Nanobody designs against lumazine synthase

The starting design was a nanobody (VHH) modelled against 6,7-dimethyl-8-ribityllumazine synthase, a riboflavin biosynthesis enzyme, from Gammaproteobacteria. All structures and binding effects described here were computed, not measured. Residues are numbered sequentially along each chain, not by an antibody scheme.

Target sequence: MAIRELAPRRPGRGIRIGIAAAEFNRFITDQLLEGALDALRRAGVDDDAITLAWVPGAYELPLAADRLLAAGCDGVVTLGAVIRGGTPHFDYVAGECASGCMRVGLDHGKPVVFGVLTTDTIEQALERAAVDEGNKGYDVTNGLLQMIALVDELTPGEGGNE

Starting design: QVQLVESGGGLVQAGGSLRLSCAASGRTSILIALAWFRQAPGKEREFVAAVRLSGSTKYADSVKGRFTISRDNAKNTVFLQMNSLKPEDTAVYYCAASKYSRGLSSSEEYAYWGQGTQVTVSS

Predicted structure:
Amino acid sequence: MAIRELAPRRPGRGIRIGIAAAEFNRFITDQLLEGALDALRRAGVDDDAITLAWVPGAYELPLAADRLLAAGCDGVVTLGAVIRGGTPHFDYVAGECASGCMRVGLDHGKPVVFGVLTTDTIEQALERAAVDEGNKGYDVTNGLLQMIALVDELTPGEGGNE
Amino acid sequence: QVQLVESGGGLVQAGGSLRLSCAASGRTSILIALAWFRQAPGKEREFVAAVRLSGSTKYADSVKGRFTISRDNAKNTVFLQMNSLKPEDTAVYYCAASKYSRGLSSSEEYAYWGQGTQVTVSS
């Protein structure tokens, strides 16, 4: 008579992780990557279970995520920075990247997390990419791990009391 | 499976300088951060400085502007240049290494430790 609660947790098995990282604004993306790798290492993901793919910019992240999932990754972290340049190009790139990453995850039934900073200034992006605190790459990677565990629980024959 | 050996400690007058070295050997490819901690008699071990493989650094407030940490990745060596030394800097200095890049001021983040080198600053 109780609600079945699927509490936040990390995966209970070996997993393969894809990372798609955008080269545009690379000095910011490198810091996001450091945060993402820190989260994975703390979760016990070995370096040889991680596939890192560099792409030119945020627009290319959805395709890289799709190919990483197709190659057998259990989830993908996307990393990048899109800084507003005073034209509608910023909104288009950021929006299409976010929508594309979401669609890729849904199409595969596997999580793709959006570790792309979309900020008005470089200073704001640096704050969100600071390695010690507030690192979006670290935060979304922990979210990815939680989602992989949830997907495992909701896959037929998993997590049920039968 | 990682060994750390400190060197360069000694006795120095207040206002002086000293340079510590720490050589890492063994499975060093897994090390992301190298750090210095110190422990004065009767006190808890405290964070001094850390440097990441990326080159970014972190310092305790008490040493900012006086101490500089650096690393030579080819030799797997970390250095601590200590300038404007004070009697309060007197301690055993420990080299430490971590597989992680965050939380570097906490001793619990470091799995590998050296034996320590004594630094004594006389007035």
């Amino acid at each position: 008579m109780a609600i079945r609660e699927l509490a936040p947790r990390r995966p209970g098995r070996g997993i393969r992780i894809g990372i798609a990282a955008a080269e545009f604004n690379r000095f910011i993306t490198d810091q996001l990557l450091e945060g993402a790798l820190d989260a994975l290492r703390r979760a016990g993901v070995d370096d040889d279970a991680i596939t890192l793919a560099w792409v030119p910019g945020a627009y290319e992240l959805p395709l890289a995520a799709d190919r990483l999932l197709a190659a057998g990754c259990d989830g993908v972290v996307t990393l990048g920075a899109v800084i507003r340049g005073g034209t509608p190009h910023f909104d288009y790139v950021a929006g299409e990247c976010a929508s594309g990453c979401m669609r890729v995850g849904l199409d595969h039934g596997k999580p793709v997390v959006f570790g792309v900073l979309t900020t008005d200034t470089i200073e704001q992006a640096l704050e969100r990419a600071a390695v010690d605190e507030g690192n979006k790459g670290y935060d979304v990677t922990n979210g990815l791990l939680q989602m992989i565990a949830l997907v495992d629980e909701l896959t037929p024959g998993e997590g049920g009391n039968e | 499976q990682v060994q750390l050996v400190e060197s360069g400690g000694g006795l120095v007058q207040a206002g002086g300088s000293l340079r510590l070295s720490c050589a890492a050997s063994g499975r060093t490819s897994i090390l992301i951060a190298l750090a210095w901690f110190r422990q004065a008699p009767g006190k808890e071990r405290e964070f001094v400085a850390a440097v990441r493989l990326s080159g970014s650094t972190k310092y305790a407030d008490s040493v900012k502007g006086r101490f500089t940490i650096s690393r030579d990745n080819a030799k797997n060596t970390v250095f601590l240049q200590m300038n404007s030394l004070k009697p309060e800097d007197t301690a055993v200095y420990y080299c430490a290494a971590s597989k992680y890049s965050r939380g570097l001021s906490s001793s619990e983040e470091y799995a590998y430790w050296g034996q320590g080198t004594q630094v004594t600053v006389s007035s």

The binder sat across a charged target helix and a nearby loop. In CDR1, I32 rested against target R41. In CDR2, R52 formed salt bridges with target E34 and D132, S54 hydrogen-bonded to E34, and K58 paired with D132. In CDR3, Y100 lay against target R41 and R42, the backbones of S101 and R102 bonded to D38, and E109 paired with R42.

The first design carried K99Q+R102Y in CDR3. K99 had only grazed target R41, while R102 had bonded through its backbone to target D38 and R42 and contacted V131 and Y138. The design ranked far worse than the start. No reliable pose emerged, though removing two positive charges near a largely acidic surface may have contributed.

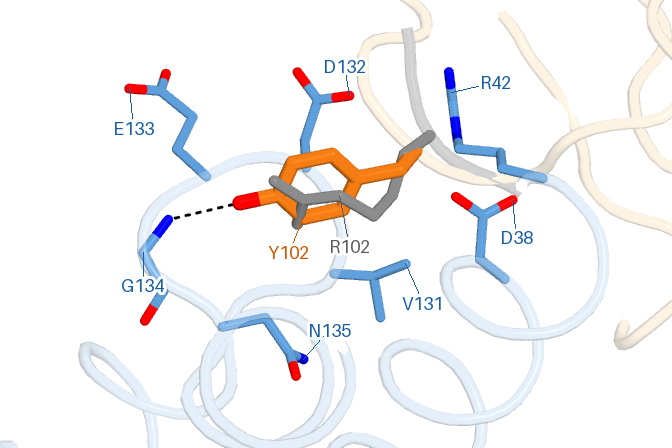
R102Y near target D38, R42 and V131–N135, with the old side chain gray, the new one orange and target residues blue. Dashes in these pictures mark polar contacts in a single prediction; the text follows the consensus of the predictions, so the two can differ.

S54I+E109D changed the CDR2 serine that bonded to target E34 and the CDR3 glutamate that paired with target R42. This underperformed badly in silico, and its placement was uncertain. Isoleucine has no hydroxyl and aspartate has a shorter reach, so either contact could have suffered.

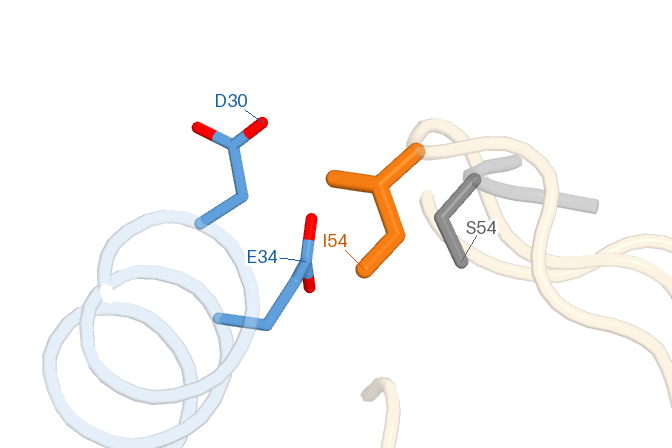
S54I beside target D30 and E34.

I32W+Y100W enlarged two binder residues that lay against target R41, with Y100 also touching R42. The modelled interaction got much weaker. There was no dependable pose to inspect, but two tryptophans may have crowded the helix.

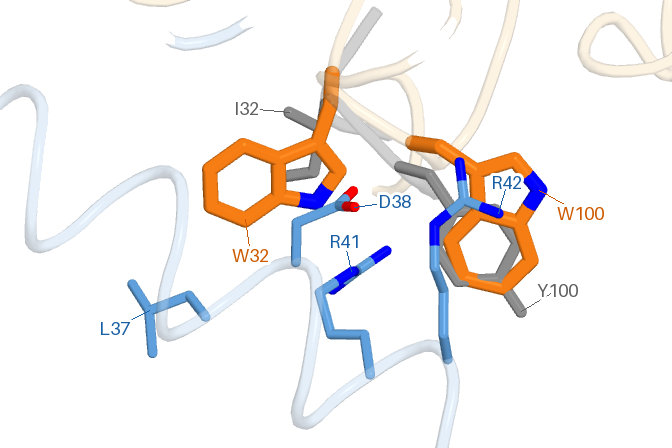
Y100W and I32W with target L37, D38, R41 and R42.

L53F+K99R altered a CDR2 leucine with no steady target contact and the lysine that grazed target R41. The pair was predicted to be helpful and became the working design. R99 formed a salt bridge with target D47 and a backbone bond to R41, despite the nearby like charge. The backbones of binder F53 and I30 bonded to target E34 and R41 respectively, while binder I32 shifted toward E34 and R52 lost its salt bridge there. The added bonds plausibly explained the gain, though neither swap was tested alone.

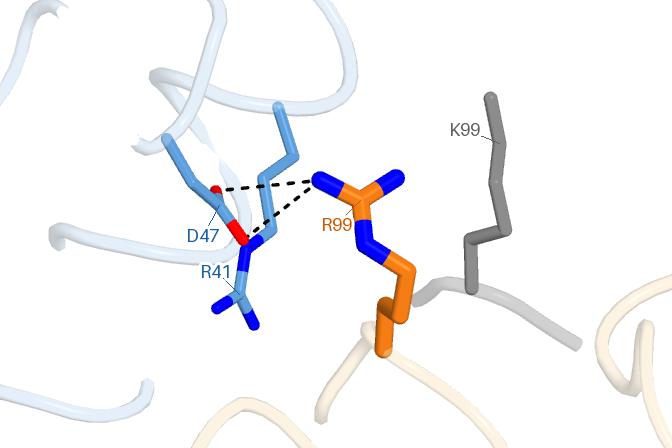
K99R with target R41 and D47.

R52G+S56Y came next, both in CDR2. R52 had touched target E34 and V131 and paired with D132, while S56 had only brushed E34 and V131. The design ranked far below the working design. Y56 spread over target Q31 and A130–D132, but G52 made almost no contact, and the backbone bonds from binder I30 and R99 to target R41 disappeared. Losing the long, charged arginine probably cost more than the ring supplied.

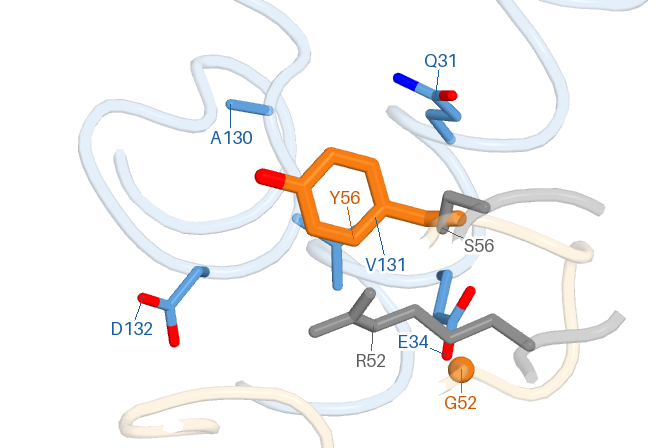
S56Y and R52G near target Q31, E34 and A130–D132.

I30A+R52Y+S101L touched all three CDRs. I30 had bonded to target R41 through its backbone, R52 had paired with D132, and S101 had hydrogen-bonded to D38 and the backbone of E34. The swaps were predicted to destabilize the complex severely, and no convincing pose remained. Leucine could not offer serine's side-chain bonds, nor tyrosine a salt bridge, but the cause was unresolved.

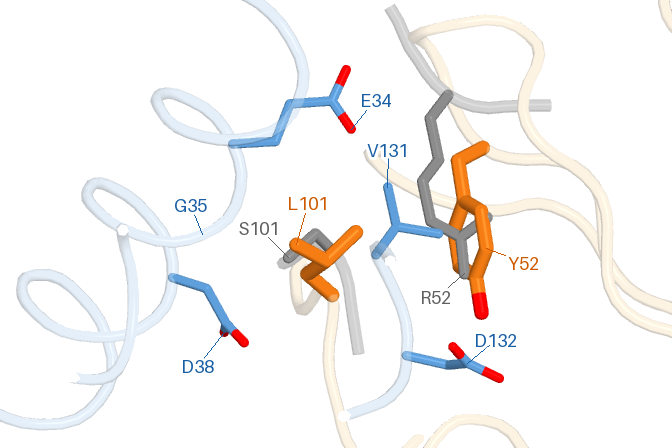
S101L and R52Y near target E34, G35, D38, V131 and D132.

R99T+S101L+E109D altered three CDR3 contacts: R99 with target R41 and D47, S101 with E34 and D38, and E109 with R42. This design underperformed by a wide margin and had no settled placement. S101L and E109D had each appeared in another poor design, which made them suspect without isolating either.

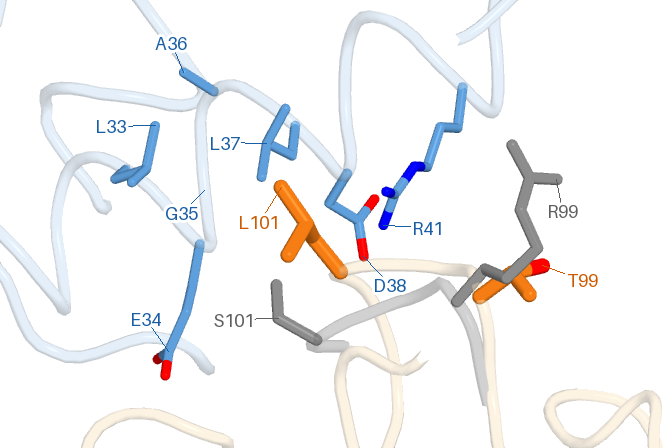
S101L and R99T overlaid on the earlier design's pose, along target L33–D38 and R41.

In S54D+K58Q, the CDR2 serine had bonded to target E34 and touched target D30 and Q31, and the lysine had paired with D132. The swaps were predicted to be very harmful. The pose was unreliable, but repulsion was a reasonable explanation, since an acid was introduced near two target acids while a positive partner for a third was removed.

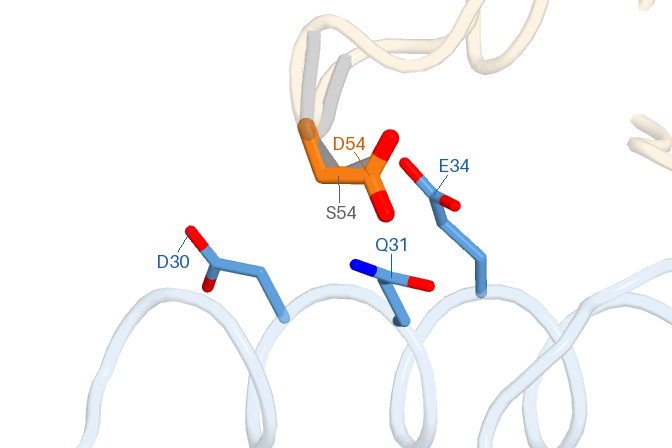
S54D overlaid on the earlier design's pose, beside target D30, Q31 and E34.

L31I+S56Y+R99K combined a CDR1 position without steady contact, the serine that brushed target E34 and V131, and the arginine that engaged target R41 and D47. The modelled interaction got stronger, and all three swaps entered the working design. I31 still made no steady contact. Y56 lay against target A130 and bonded to its backbone, while K99 kept the backbone bond to R41 without the D47 salt bridge. Binder R52 traded its salt bridge with target D132 for one with E34, and binder R102 and L104 gained bonds to target E133 and D132 respectively. A better grip on the target loop was the likely benefit, and Y56 had proved compatible with a gain when R52 was present.

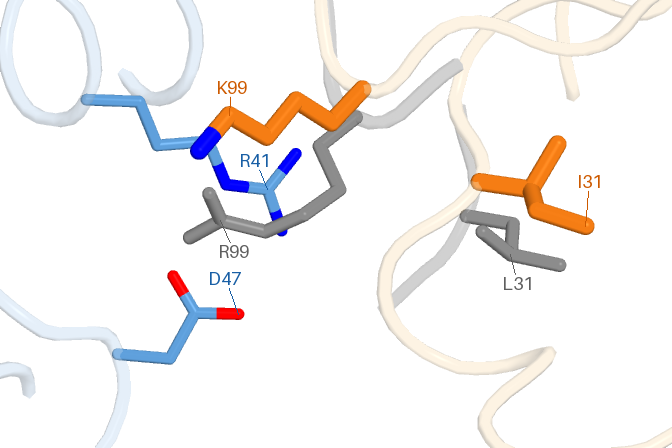
R99K and L31I, with target R41 and D47 drawn.

S54D+Y56A+K99V replaced the binder residues bonded to target E34, A130 and R41, respectively. It ranked much worse, with no trustworthy pose. An acid near E34 and smaller side chains at the other two sites were all possible causes.

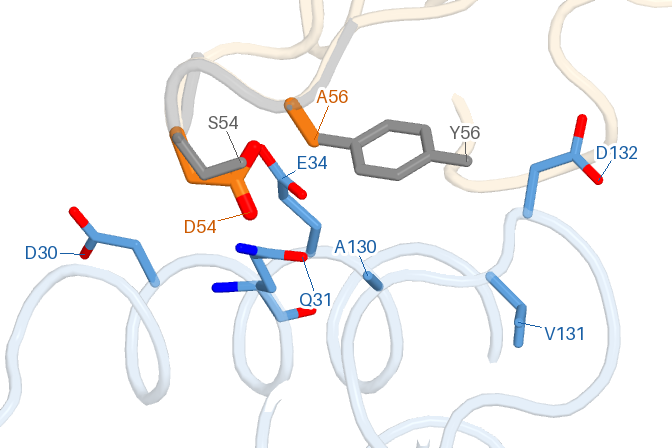
S54D and Y56A overlaid on the earlier design's pose, near target D30, Q31, E34 and A130–D132.

R102Y+L104Y placed two rings in CDR3. R102 had paired with target E133 and touched D38, D132 and Y138, while L104 had bonded to D132 through its backbone. A large destabilization of the complex was predicted. Y102 made backbone bonds to target D38 and R42 but had no salt bridge, Y104 scarcely reached D132, and binder Y56 lost target A130. The rings seemed to fit the target loop poorly.

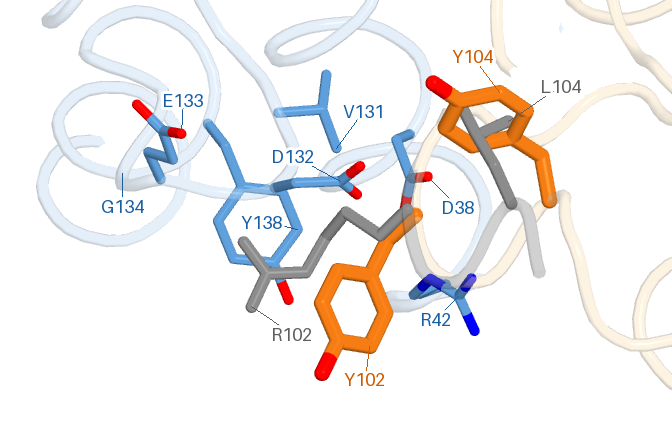
R102Y and L104Y near target D38, R42, V131–G134 and Y138.

F53R+R102N changed the CDR2 phenylalanine that contacted target E34 and the arginine that paired with target E133. It outperformed the working design in silico and replaced it. R53 kept the backbone bond to E34. N102 bonded to target D38 through both backbone and side chain, and also to the backbone of G134. Binder R52 gave up its E34 salt bridge and bonded to the backbones of target V131 and D132. A compact amide appeared to suit the space between helix and loop, although R53's charge may also have helped.

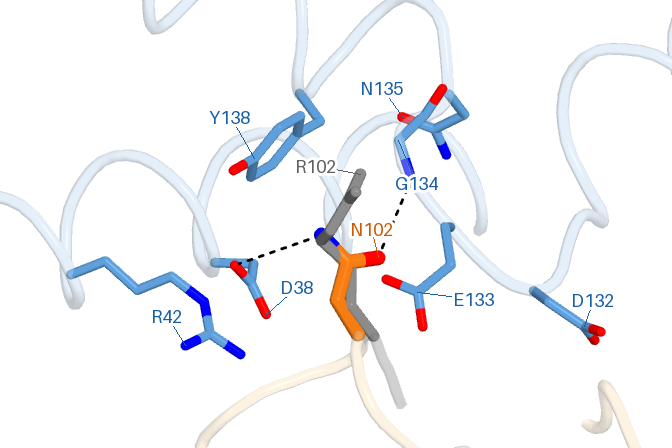
R102N among target D38, R42, D132–N135 and Y138.

K58R+S101N altered the lysine paired with target D132 and the serine set against target E34 and D38. The modelled interaction weakened sharply, leaving no clear pose. Since K58R preserved the charge and both replacements tried at binder position 101 were larger than serine, crowding there was a plausible but unproven cause.

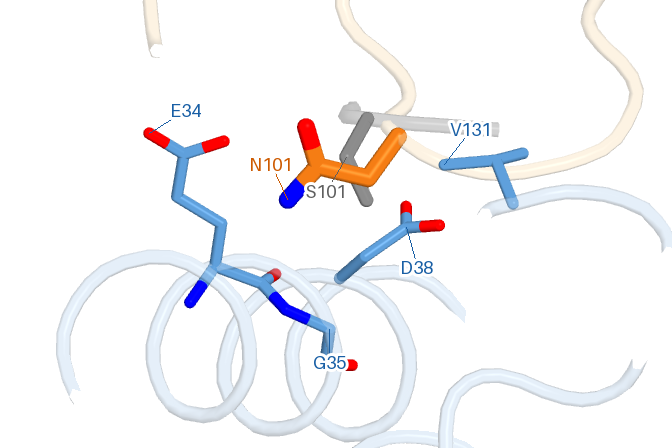
S101N near target E34, G35, D38 and V131.

K58H+N102I replaced that same lysine and the asparagine bonded to target D38 and G134. The pair was predicted to be strongly harmful. H58 hardly reached target D132, and I102 kept backbone bonds and nonpolar contact but could make no side-chain hydrogen bonds. Binder Y56 and G103 also lost bonds to target D132 and E133 respectively, suggesting that packing could not replace the polar network.

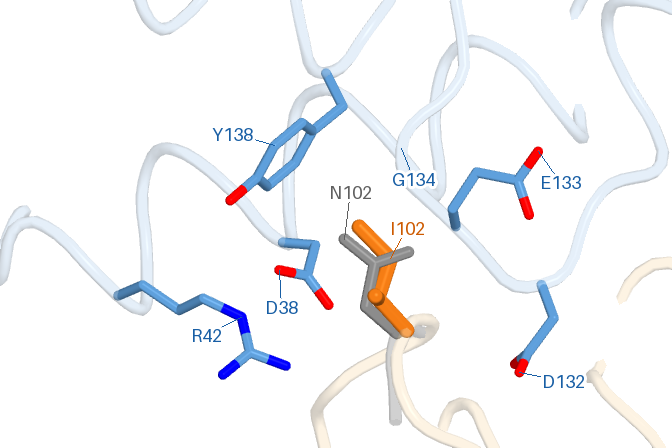
N102I among target D38, R42, D132–G134 and Y138.

I32L+N102R changed the CDR1 residue resting on target E34 and the asparagine linking target D38 and G134. This design ranked worse. L32 moved to target L37. R102 regained its E133 salt bridge and bonded to Y138, but sat near the like charge of target R42, and the bonds from binder R52, Y56 and G103 to target D132 and E133 were partly lost. Arginine had served in earlier working designs, so it seemed workable but less well fitted than asparagine, with I32L's share unknown.

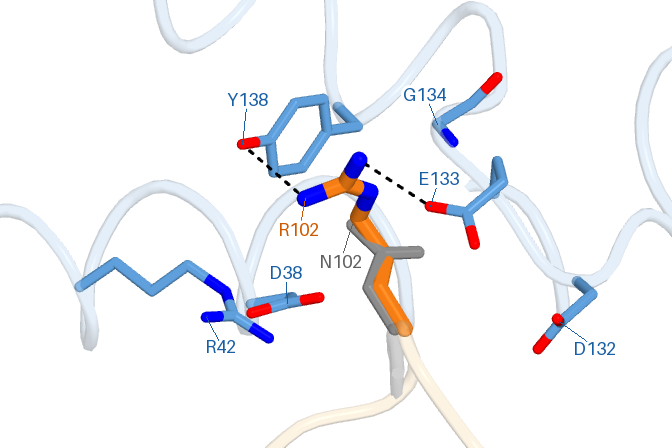
N102R among target D38, R42, D132–G134 and Y138.

S54E+Y100D put acids in place of the serine bonded to target E34 and the tyrosine covering target D38, R41 and R42. It underperformed heavily in silico and could not be placed with confidence. Repulsion from E34 and D38, or loss of the ring's broad contact, could have been responsible.

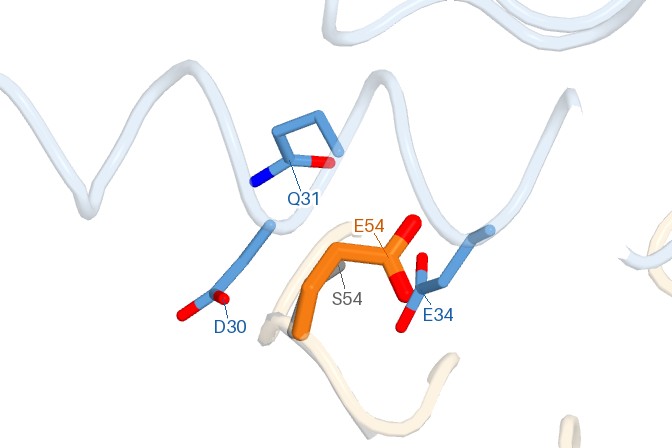
S54E overlaid on the earlier design's pose, beside target D30, Q31 and E34.

I30F+R52N changed the CDR1 residue whose backbone bonded to target R41 and the arginine spanning target E34, V131 and D132. The design ranked far worse and yielded no dependable pose. Asparagine may have lacked the necessary reach and charge, though I30F could also have interfered.

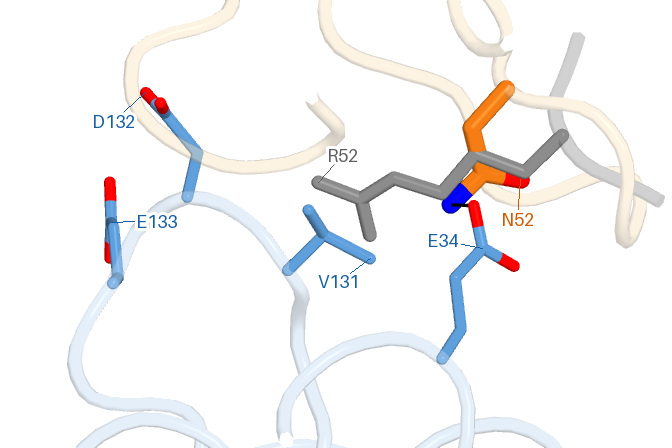
R52N near target E34 and V131–E133.

The best design was the one produced by F53R+R102N. It differed from the start by L31I+L53R+S56Y+R102N, ranked far better, and had a confidently predicted interface.

Final design: QVQLVESGGGLVQAGGSLRLSCAASGRTSIIIALAWFRQAPGKEREFVAAVRRSGYTKYADSVKGRFTISRDNAKNTVFLQMNSLKPEDTAVYYCAASKYSNGLSSSEEYAYWGQGTQVTVSS

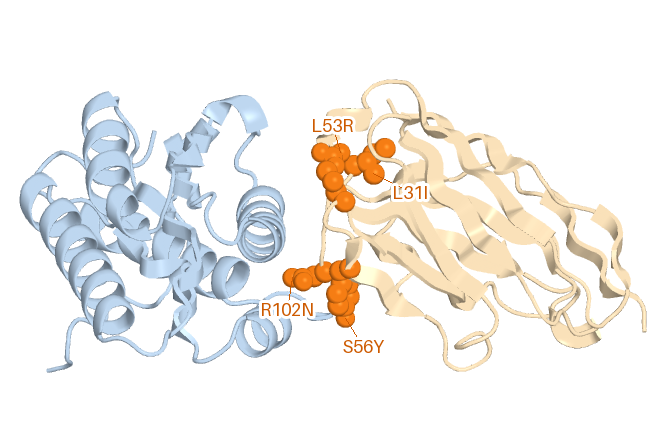
The whole final complex, with the target pale blue, the binder pale orange and side chains that differ from the start as orange spheres.

Overall, the predictions favored a binder that held both the target helix and the A130–G134 loop through polar contacts. On the helix, they favored small serines at binder positions 54 and 101 near target E34 and D38, Y100 across target R41 and R42, and the longer acid E109 opposite R42. Binder I32 rested on target E34, and I30, R53 and K99 supplied backbone bonds, with either lysine or arginine workable at position 99. At the target loop, they favored long, positive R52 and K58 near D132, a tyrosine at binder position 56, and a compact hydrogen-bonding asparagine at 102 linking loop to helix.

The predictions disfavored designs with acids or isoleucine at binder position 54, larger residues at 101, tyrosine or isoleucine at 102, paired tryptophans at 32 and 100, or replacements for R52 and K58. Because every design combined swaps, these preferences remained inferences about individual positions.